# Side-Chain Replacements in a Nanobody Directed at a DUF3788 Protein

Target, a DUF3788 domain-containing protein from Bacillota: MIDLQDRNHIPSMEELEDLIRNPLFGKFCLEMEQRYGVCGKPEFSRCDWERGWNLKFKKSGKSLCVIYPRENYITVMVVVGAKEKGTVEEQLLELSPLLQDVYHHTKEGNGQRWLMIDLEDEGNVYRDVLKLIDIRYQCR

Starting nanobody: QLQLVESGGGLVQAGGSLRLSCTASGSVDYMGWFRQGPGKEREFVAYIRLTQSRIYYADSVKGRFTISRDNAKNTLYLQMNSLKSEDTAVYYCAANPNGPFGDVVWGKGTRVTVSS

Backbone model:
Amino acid sequence: MIDLQDRNHIPSMEELEDLIRNPLFGKFCLEMEQRYGVCGKPEFSRCDWERGWNLKFKKSGKSLCVIYPRENYITVMVVVGAKEKGTVEEQLLELSPLLQDVYHHTKEGNGQRWLMIDLEDEGNVYRDVLKLIDIRYQCR
Amino acid sequence: QLQLVESGGGLVQAGGSLRLSCTASGSVDYMGWFRQGPGKEREFVAYIRLTQSRIYYADSVKGRFTISRDNAKNTLYLQMNSLKSEDTAVYYCAANPNGPFGDVVWGKGTRVTVSS
């Protein structure tokens, strides 16, 4: 089992798949490639809460999302900034209750919310996270 | 402006237990505990997410410490069992109102000393 806290060991996709042990991870990565032509890049975060290696998906200098590897699931971070806020809020009541709750409990700072959403399967939350990412992509 | 007040620190013998409390002036998704031992850098202990009922522990405390939350009182608890001398530290309550990457709000800390 790899140590995501080891700054000196960049995780491979195979190592991440073995850690996560959930097929939604590979499917999510394929979806990002199919929709936006992007592959995840390992980045090491010094964030107090989320220290360690994560997988960042960027297009044209803009972060679309970040995957935080977990055992048996993933956490996906999507930024809702000034450009996305109006569109997200217009659709918010149609998103899953989990996303509505995360949105309301993530306060805005410097015009941004860093939404952290756990994905355990390819159900409604998975589909709605992809909607948030698409809003992020379209509001470039 | 979010404020955090810790309590419950003290002197305890190795193998003993102690419960820390942290009262917040408001509700936030990320709340947790960090600690700083003598001559060491501040380190993560545990955090709890309000919105997704997820609890995360540092490996060094897993199985011995339990984090919990009383939402009605905006109070975070850390139950520390089977305490070891290496658990001696100032324990800080922490919260992040804008997700994990904005400015962290820190409490003043509460001292825990574990004697042999």

The site spans two target loops and the neighbouring strands and helix. Target Trp49 and Glu50, in one loop, meet binder Tyr30 and Tyr47. The other loop, around target Lys107, and the strand residue Trp114 face the binder's third complementarity-determining region (CDR3), while target Asp118 and Glu120 pair with CDR2 arginines.

All structures and binding effects described here are computed, not measured. Numbering is sequential along each chain rather than by an antibody scheme. Each variant is built on and compared with the reference, the best design so far.

## 1. N98Y

For the binder in complex with the target, N98Y is predicted to be affinity-neutral. In CDR3, Asn98 lies against target Trp114, whereas tyrosine rests along target Lys107, Glu108 and Gly109. The ring appears to exchange one surface for another without net benefit, and the starting design remains the reference.

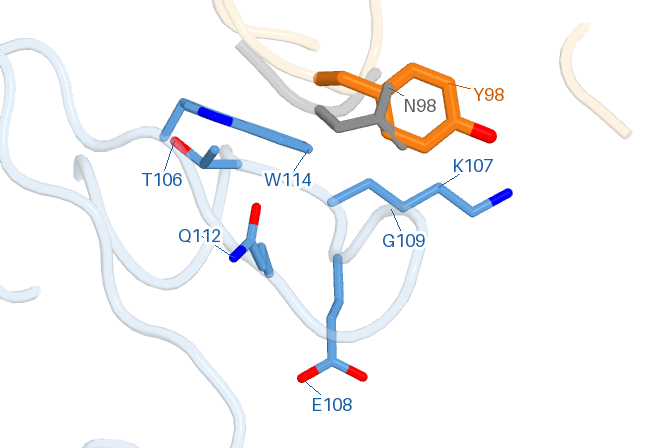
N98Y, with the old side chain in gray, the new in orange, and target residues including Lys107, Glu108 and Trp114 in blue. Each close-up shows one of several predicted models, with close polar atoms joined by dashes; the discussion ignores those that don't recur across predictions.

## 2. Q52Y and N98F

For Q52Y with N98F, the computed change in binding is negligible. In CDR2, Tyr52 preserves the glutamine's packing and its hydrogen bond to the backbone of target Asp118, but loses the one to Met116. Binder Phe98, like tyrosine before it, leaves target Trp114 for the Lys107 loop. Neither replacement is kept.

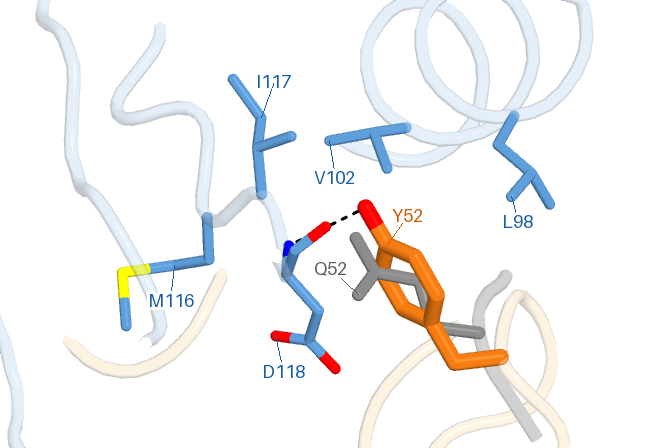
Q52Y beside target Leu98, Val102, Met116, Ile117 and Asp118.

## 3. N98T and V104T

With the reference as the baseline, N98T with V104T raises predicted affinity. Binder Thr98 reaches the target's Lys107 loop while retaining Trp114, with which it forms a backbone-to-backbone hydrogen bond. Late in CDR3, Val104 only grazes target Asp48 and Trp49; threonine, similar in shape but bearing a hydroxyl, packs against Trp49 and hydrogen-bonds to it. Either replacement could account for the gain, and both enter the reference.

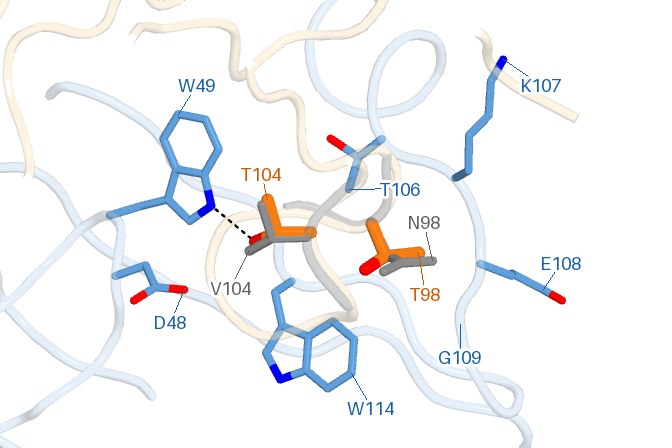
N98T and V104T with target residues including Asp48, Trp49, Lys107 and Trp114.

## 4. T51K

The T51K variant is modelled as an affinity-neutral change. Thr51 in CDR2 rests on target Asp101, Val102 and His105, while lysine keeps only His105 and forms no salt bridge with Asp101. Binder Thr98 also loses its backbone bond to target Trp114, suggesting that these contacts are not decisive. Thr51 stays.

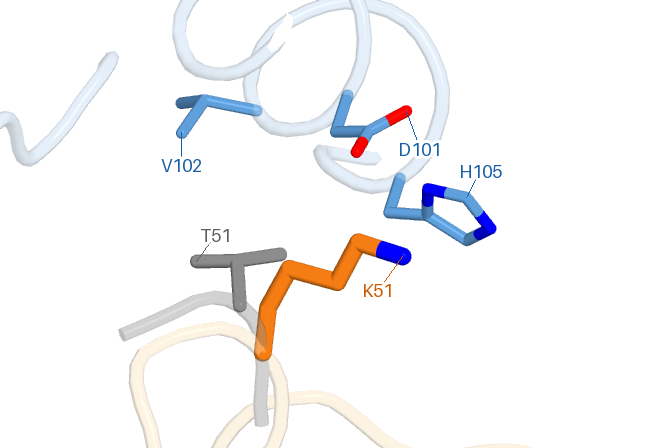
T51K beside target Asp101, Val102 and His105.

## 5. G99F

For G99F, the expected change in binding is an increase. Gly99 in CDR3 has no side chain and scarcely meets the target. Phenylalanine lies against target Trp49, Glu50 and Met116, although binder Tyr30 gives up contacts with those same residues. Burying a ring beside tryptophan and methionine plausibly outweighs that loss, and Phe99 is carried forward.

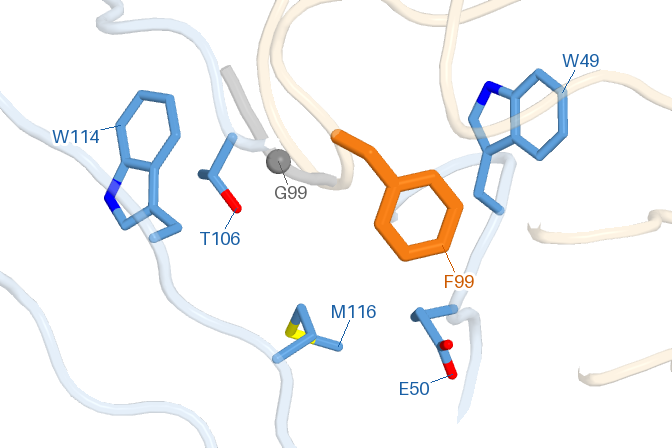
G99F with target Trp49, Glu50, Thr106, Trp114 and Met116.

## 6. Y30G and Y47F

Relative to the reference, Y30G with Y47F lowers predicted affinity. Tyr30 in CDR1 now only brushes target Met116, and glycine makes no lasting contact. At the start of CDR2, Phe47 still meets target Trp49 but lacks the hydroxyl that bonded to Glu50. The missing bond or a more flexible CDR1 could be responsible, and both tyrosines are retained.

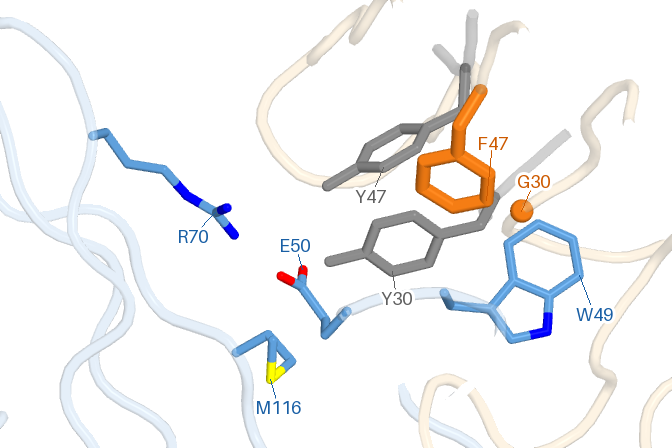
Y47F and Y30G with target Trp49, Glu50, Arg70 and Met116.

## 7. G32S and T104R

Together, G32S and T104R are predicted to be strongly affinity-reducing. In the reference, binder Gly32, just after CDR1, lies at the edge of target Trp49, to which binder Thr104 hydrogen-bonds. The variant cannot be placed reliably on the target, so no new contacts explain the result. Crowding around the tryptophan is one possibility. The pair is discarded.

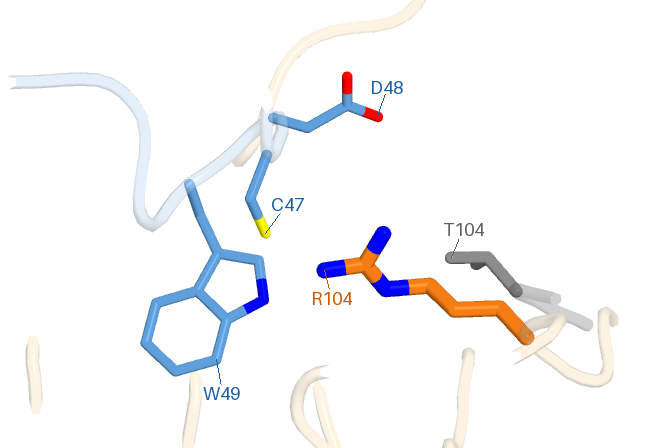
T104R with target Cys47, Asp48 and Trp49.

## 8. G32S

For G32S alone, the computed effect is a decrease in binding. Serine makes fuller contact with target Trp49 than glycine does, but binder Tyr47 loses both its packing there and its hydrogen bond to target Glu50. Even a small side chain seems to displace a useful neighbour, so Gly32 stays. The larger loss in the preceding variant suggests that Arg104 adds a penalty of its own.

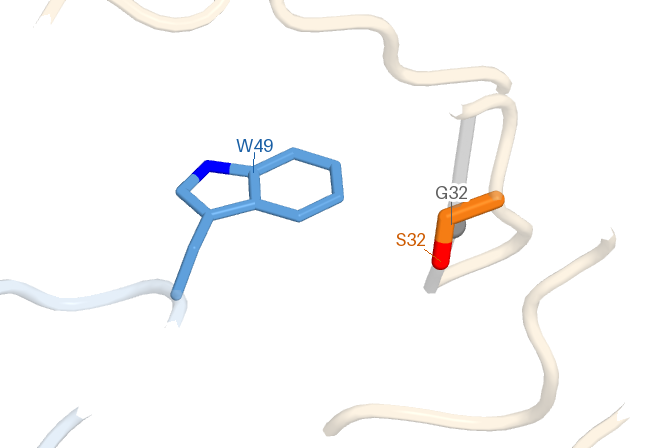
G32S beside target Trp49.

## 9. F99V

Against the reference, F99V lowers modelled affinity. Where binder Phe99 covers target Trp49, Glu50 and Met116, valine only skims Trp49 and Trp114. Binder Tyr30 returns to target Trp49 without making up the difference. A short, branched hydrophobic group apparently lacks the necessary reach, and Phe99 is retained.

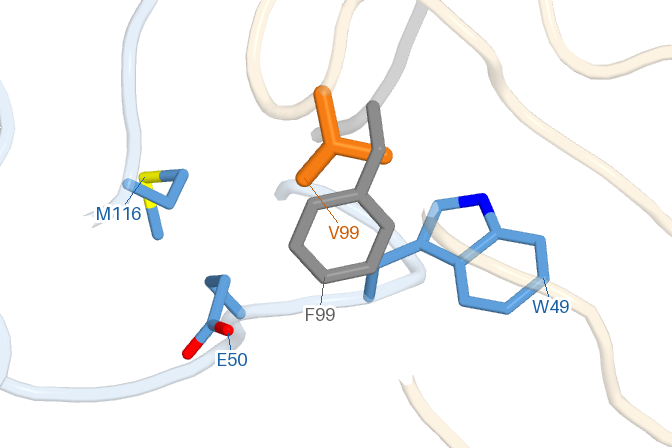
F99V with target Trp49, Glu50 and Met116.

## 10. P97E

In the complex, P97E is predicted to be a strongly affinity-enhancing change. Pro97 in CDR3 has only marginal contact with target Lys107, whereas glutamate packs against it and forms a salt bridge.

The surroundings also shift. Binder Ser27 gains a backbone hydrogen bond to target Lys107, and binder Tyr30 re-engages target Trp49 and Glu50, while binder Tyr47 and Arg49 each lose a hydrogen bond. Charge pairing probably drives the gain, perhaps helped by release of proline's backbone constraint. Glu97 joins the reference.

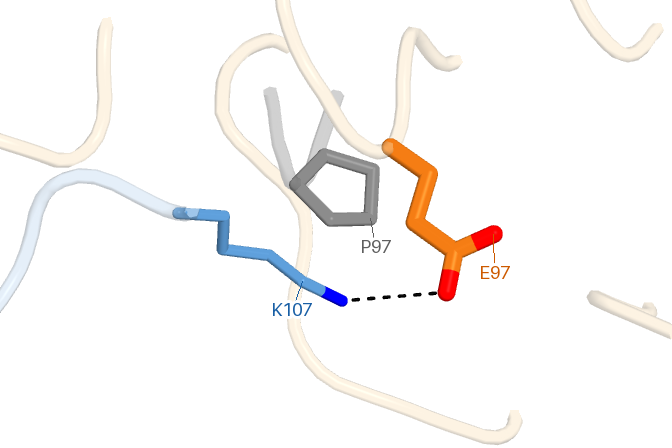
P97E beside target Lys107.

## 11. S27W and P100D

For S27W with P100D, the expected change in binding is a large decrease. In CDR1, Trp27 meets target His105 but forfeits the bond to Lys107. In CDR3, Pro100 rests on target Trp114, which aspartate hardly reaches. A carboxylate is probably a poor substitute for a nonpolar ring here, although the two effects cannot be separated. Neither replacement is adopted.

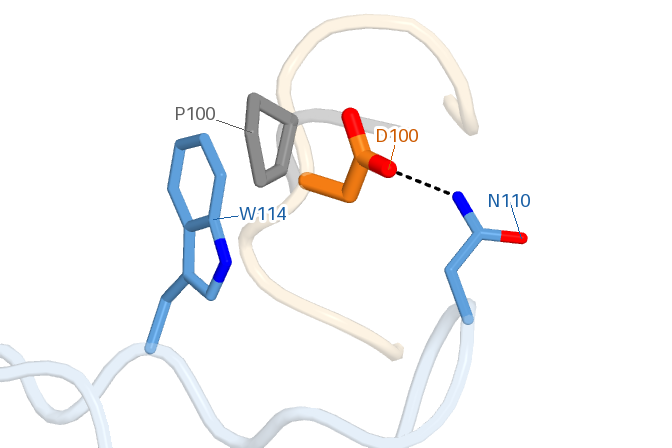
P100D with target Asn110 and Trp114.

## 12. Q52N

Compared with the reference, Q52N keeps predicted affinity at baseline. The shorter amide still hydrogen-bonds to target Asp118 but no longer packs against Leu98 and Val102. Binder Arg49 gains a salt bridge to target Glu50, and binder Arg54 a hydrogen bond to target Tyr73, which may compensate. Gln52 remains.

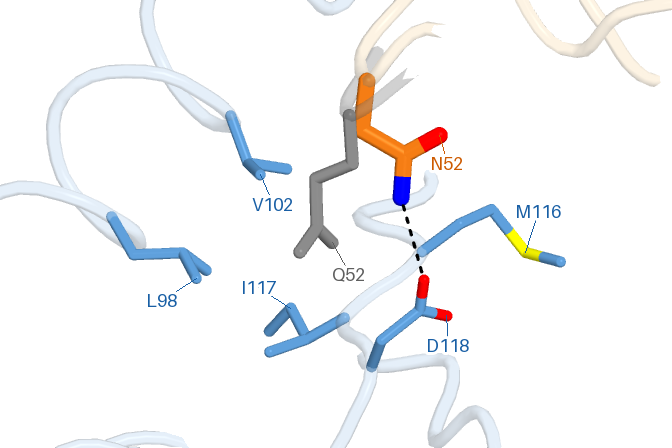
Q52N among target Leu98, Val102, Met116, Ile117 and Asp118.

## 13. T98E and T104Y

The variant combining T98E and T104Y is computed to be strongly affinity-reducing. Binder Glu98 extends contact from target Lys107 to Glu108 and Gly109, bringing two acidic residues together. Binder Tyr104 still touches target Trp49 but loses threonine's hydrogen bonds to Asp48 and Trp49. Charge repulsion, lost bonds or both may contribute, and the two threonines stay.

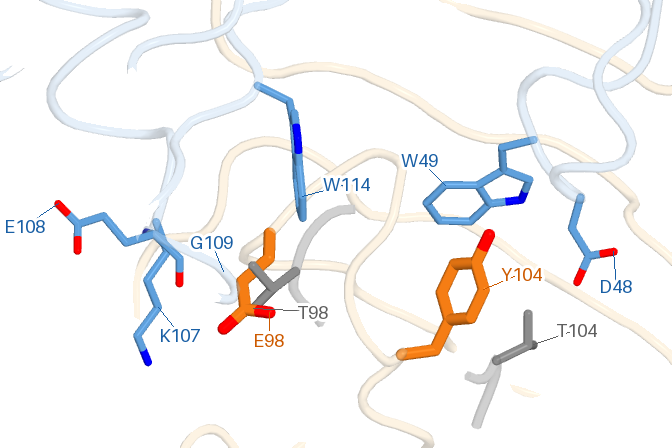
T98E and T104Y with target residues including Asp48, Trp49, Lys107 and Glu108.

## 14. Y30K

For Y30K, the prediction is a large decrease in binding. Binder Tyr30 packs against target Trp49 and Glu50 and hydrogen-bonds to the latter. Lysine makes only glancing contacts and, despite its charge, does not pair with Glu50. The ring and hydroxyl appear to suit this loop better than a flexible cation, so Tyr30 is kept.

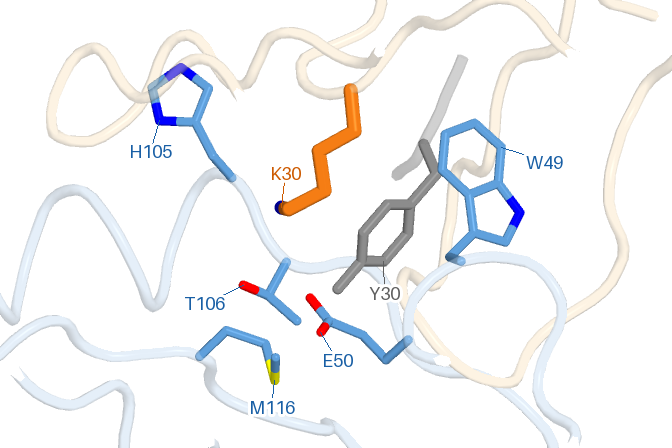
Y30K with target Trp49, Glu50, His105, Thr106 and Met116.

## 15. D29F and F99G

With the reference as the baseline, D29F with F99G leaves modelled affinity about level. Removing the ring of binder Phe99 sacrifices its packing on target Trp49 and Glu50. However, Phe29 in CDR1 reaches target Thr106 and Met116, where aspartate was peripheral, and binder Pro100 gains target Glu50 and Met116. These contacts may offset the loss, or Phe99 may matter less in this background. The reference is unchanged.

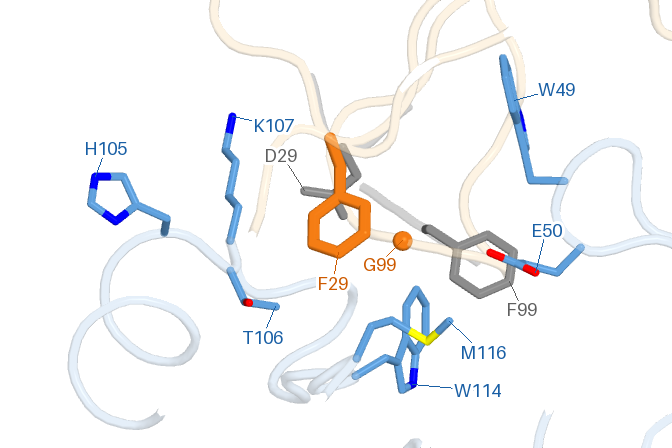
F99G and D29F with target residues including Trp49, Glu50, Thr106 and Met116.

## 16. F101G

F101G is expected to be a strongly affinity-reducing replacement. Phe101 in CDR3 spreads across target Gly109, Asn110, Gln112 and Trp114, while glycine retains only slight contact with Trp114. Binder Ser27 and Tyr30 also lose their hydrogen bonds to the target. The ring probably both buries surface and steadies the loop, and it is retained.

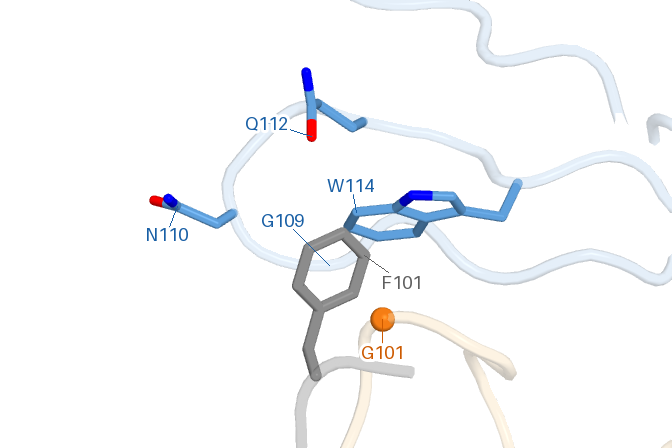
F101G with target Gly109, Asn110, Gln112 and Trp114.

## 17. Y47M and T98L

For Y47M with T98L, computed binding falls sharply. Binder Met47 maintains contact with target Trp49 but cannot reproduce tyrosine's hydrogen bond to the Glu50 backbone. Binder Leu98 keeps target Lys107 and adds Gly109, while binder Glu97 and Phe101 lose their respective packing on those residues. Either the missing hydroxyl or a disturbed CDR3 could explain the decline, and neither replacement is kept.

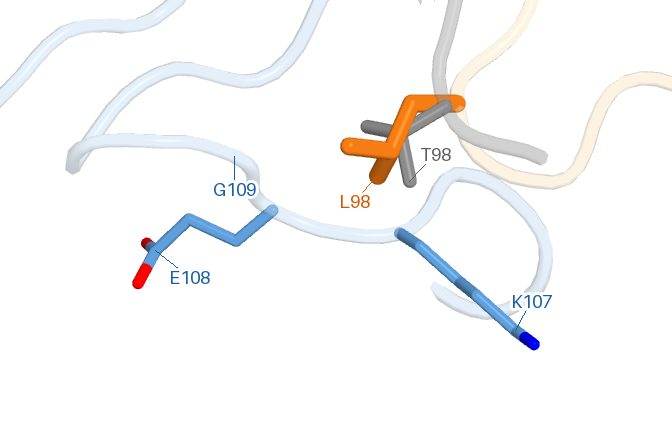
T98L beside target Lys107, Glu108 and Gly109.

## 18. N96L

Relative to the reference, N96L holds predicted affinity at baseline. At this CDR3 position, asparagine and leucine both rest against target Trp49, suggesting that their similar size matters more than polarity. Binder Glu97 loses packing on target Lys107 but preserves the salt bridge. Asn96 stays.

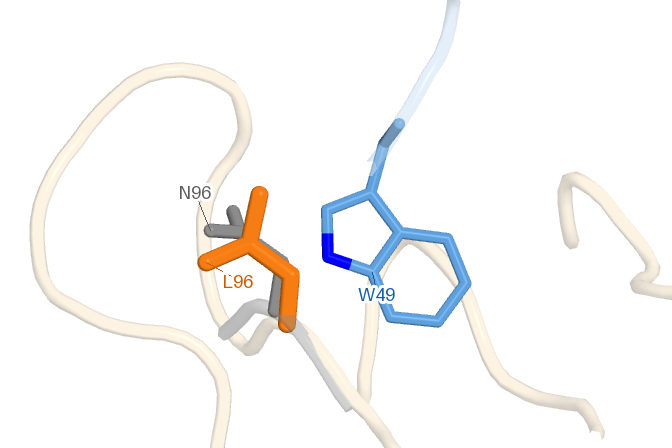
N96L beside target Trp49.

## The best design and the preferences of the target

The best design overall is variant 10, which carries P97E, N98T, G99F and V104T. Its interface is modelled with confidence, and its predicted binding is far better than that of the starting nanobody.

Final sequence: QLQLVESGGGLVQAGGSLRLSCTASGSVDYMGWFRQGPGKEREFVAYIRLTQSRIYYADSVKGRFTISRDNAKNTLYLQMNSLKSEDTAVYYCAANETFPFGDTVWGKGTRVTVSS

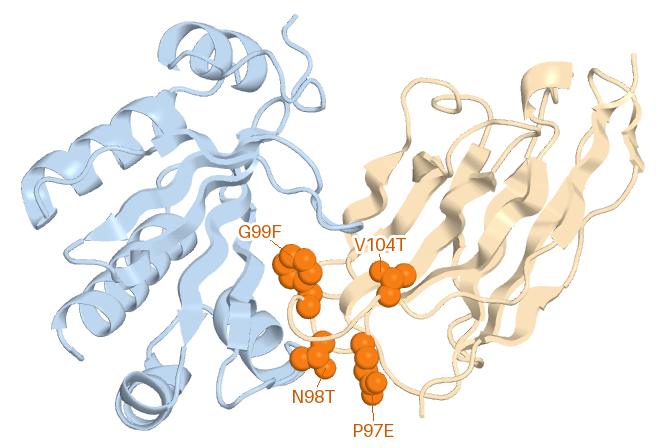
The whole final complex, with the target in pale blue, the binder in pale orange and the side chains that differ from the start as orange spheres.

The predictions favor a binder that surrounds the target's Asp48–Glu50 loop with rings and hydroxyls: tyrosines at 30 and 47, phenylalanines at 34 and 99, and threonine at 104, with glycine at 32 leaving room. Along the target stretch from Lys107 to Trp114, they favor glutamate at binder position 97 to pair with the lysine, and an aromatic ring at 101. Binder Thr98 and Pro100 complete this face, although the support for them, as for Tyr47 and Thr104, comes from paired replacements. Binder Arg49 and Arg54 supply salt bridges to the target's Asp118 and Glu120 patch, but no variant tests them.

Binder positions 51, 52 and 96 tolerate the replacements examined without benefiting from them. The predictions argue against enlarging Gly32, placing lysine at 30, removing the ring at 101, or shrinking 99 without compensating packing. Less certainly, they also disfavor bulky side chains at 104 and loss of the hydroxyl at 47.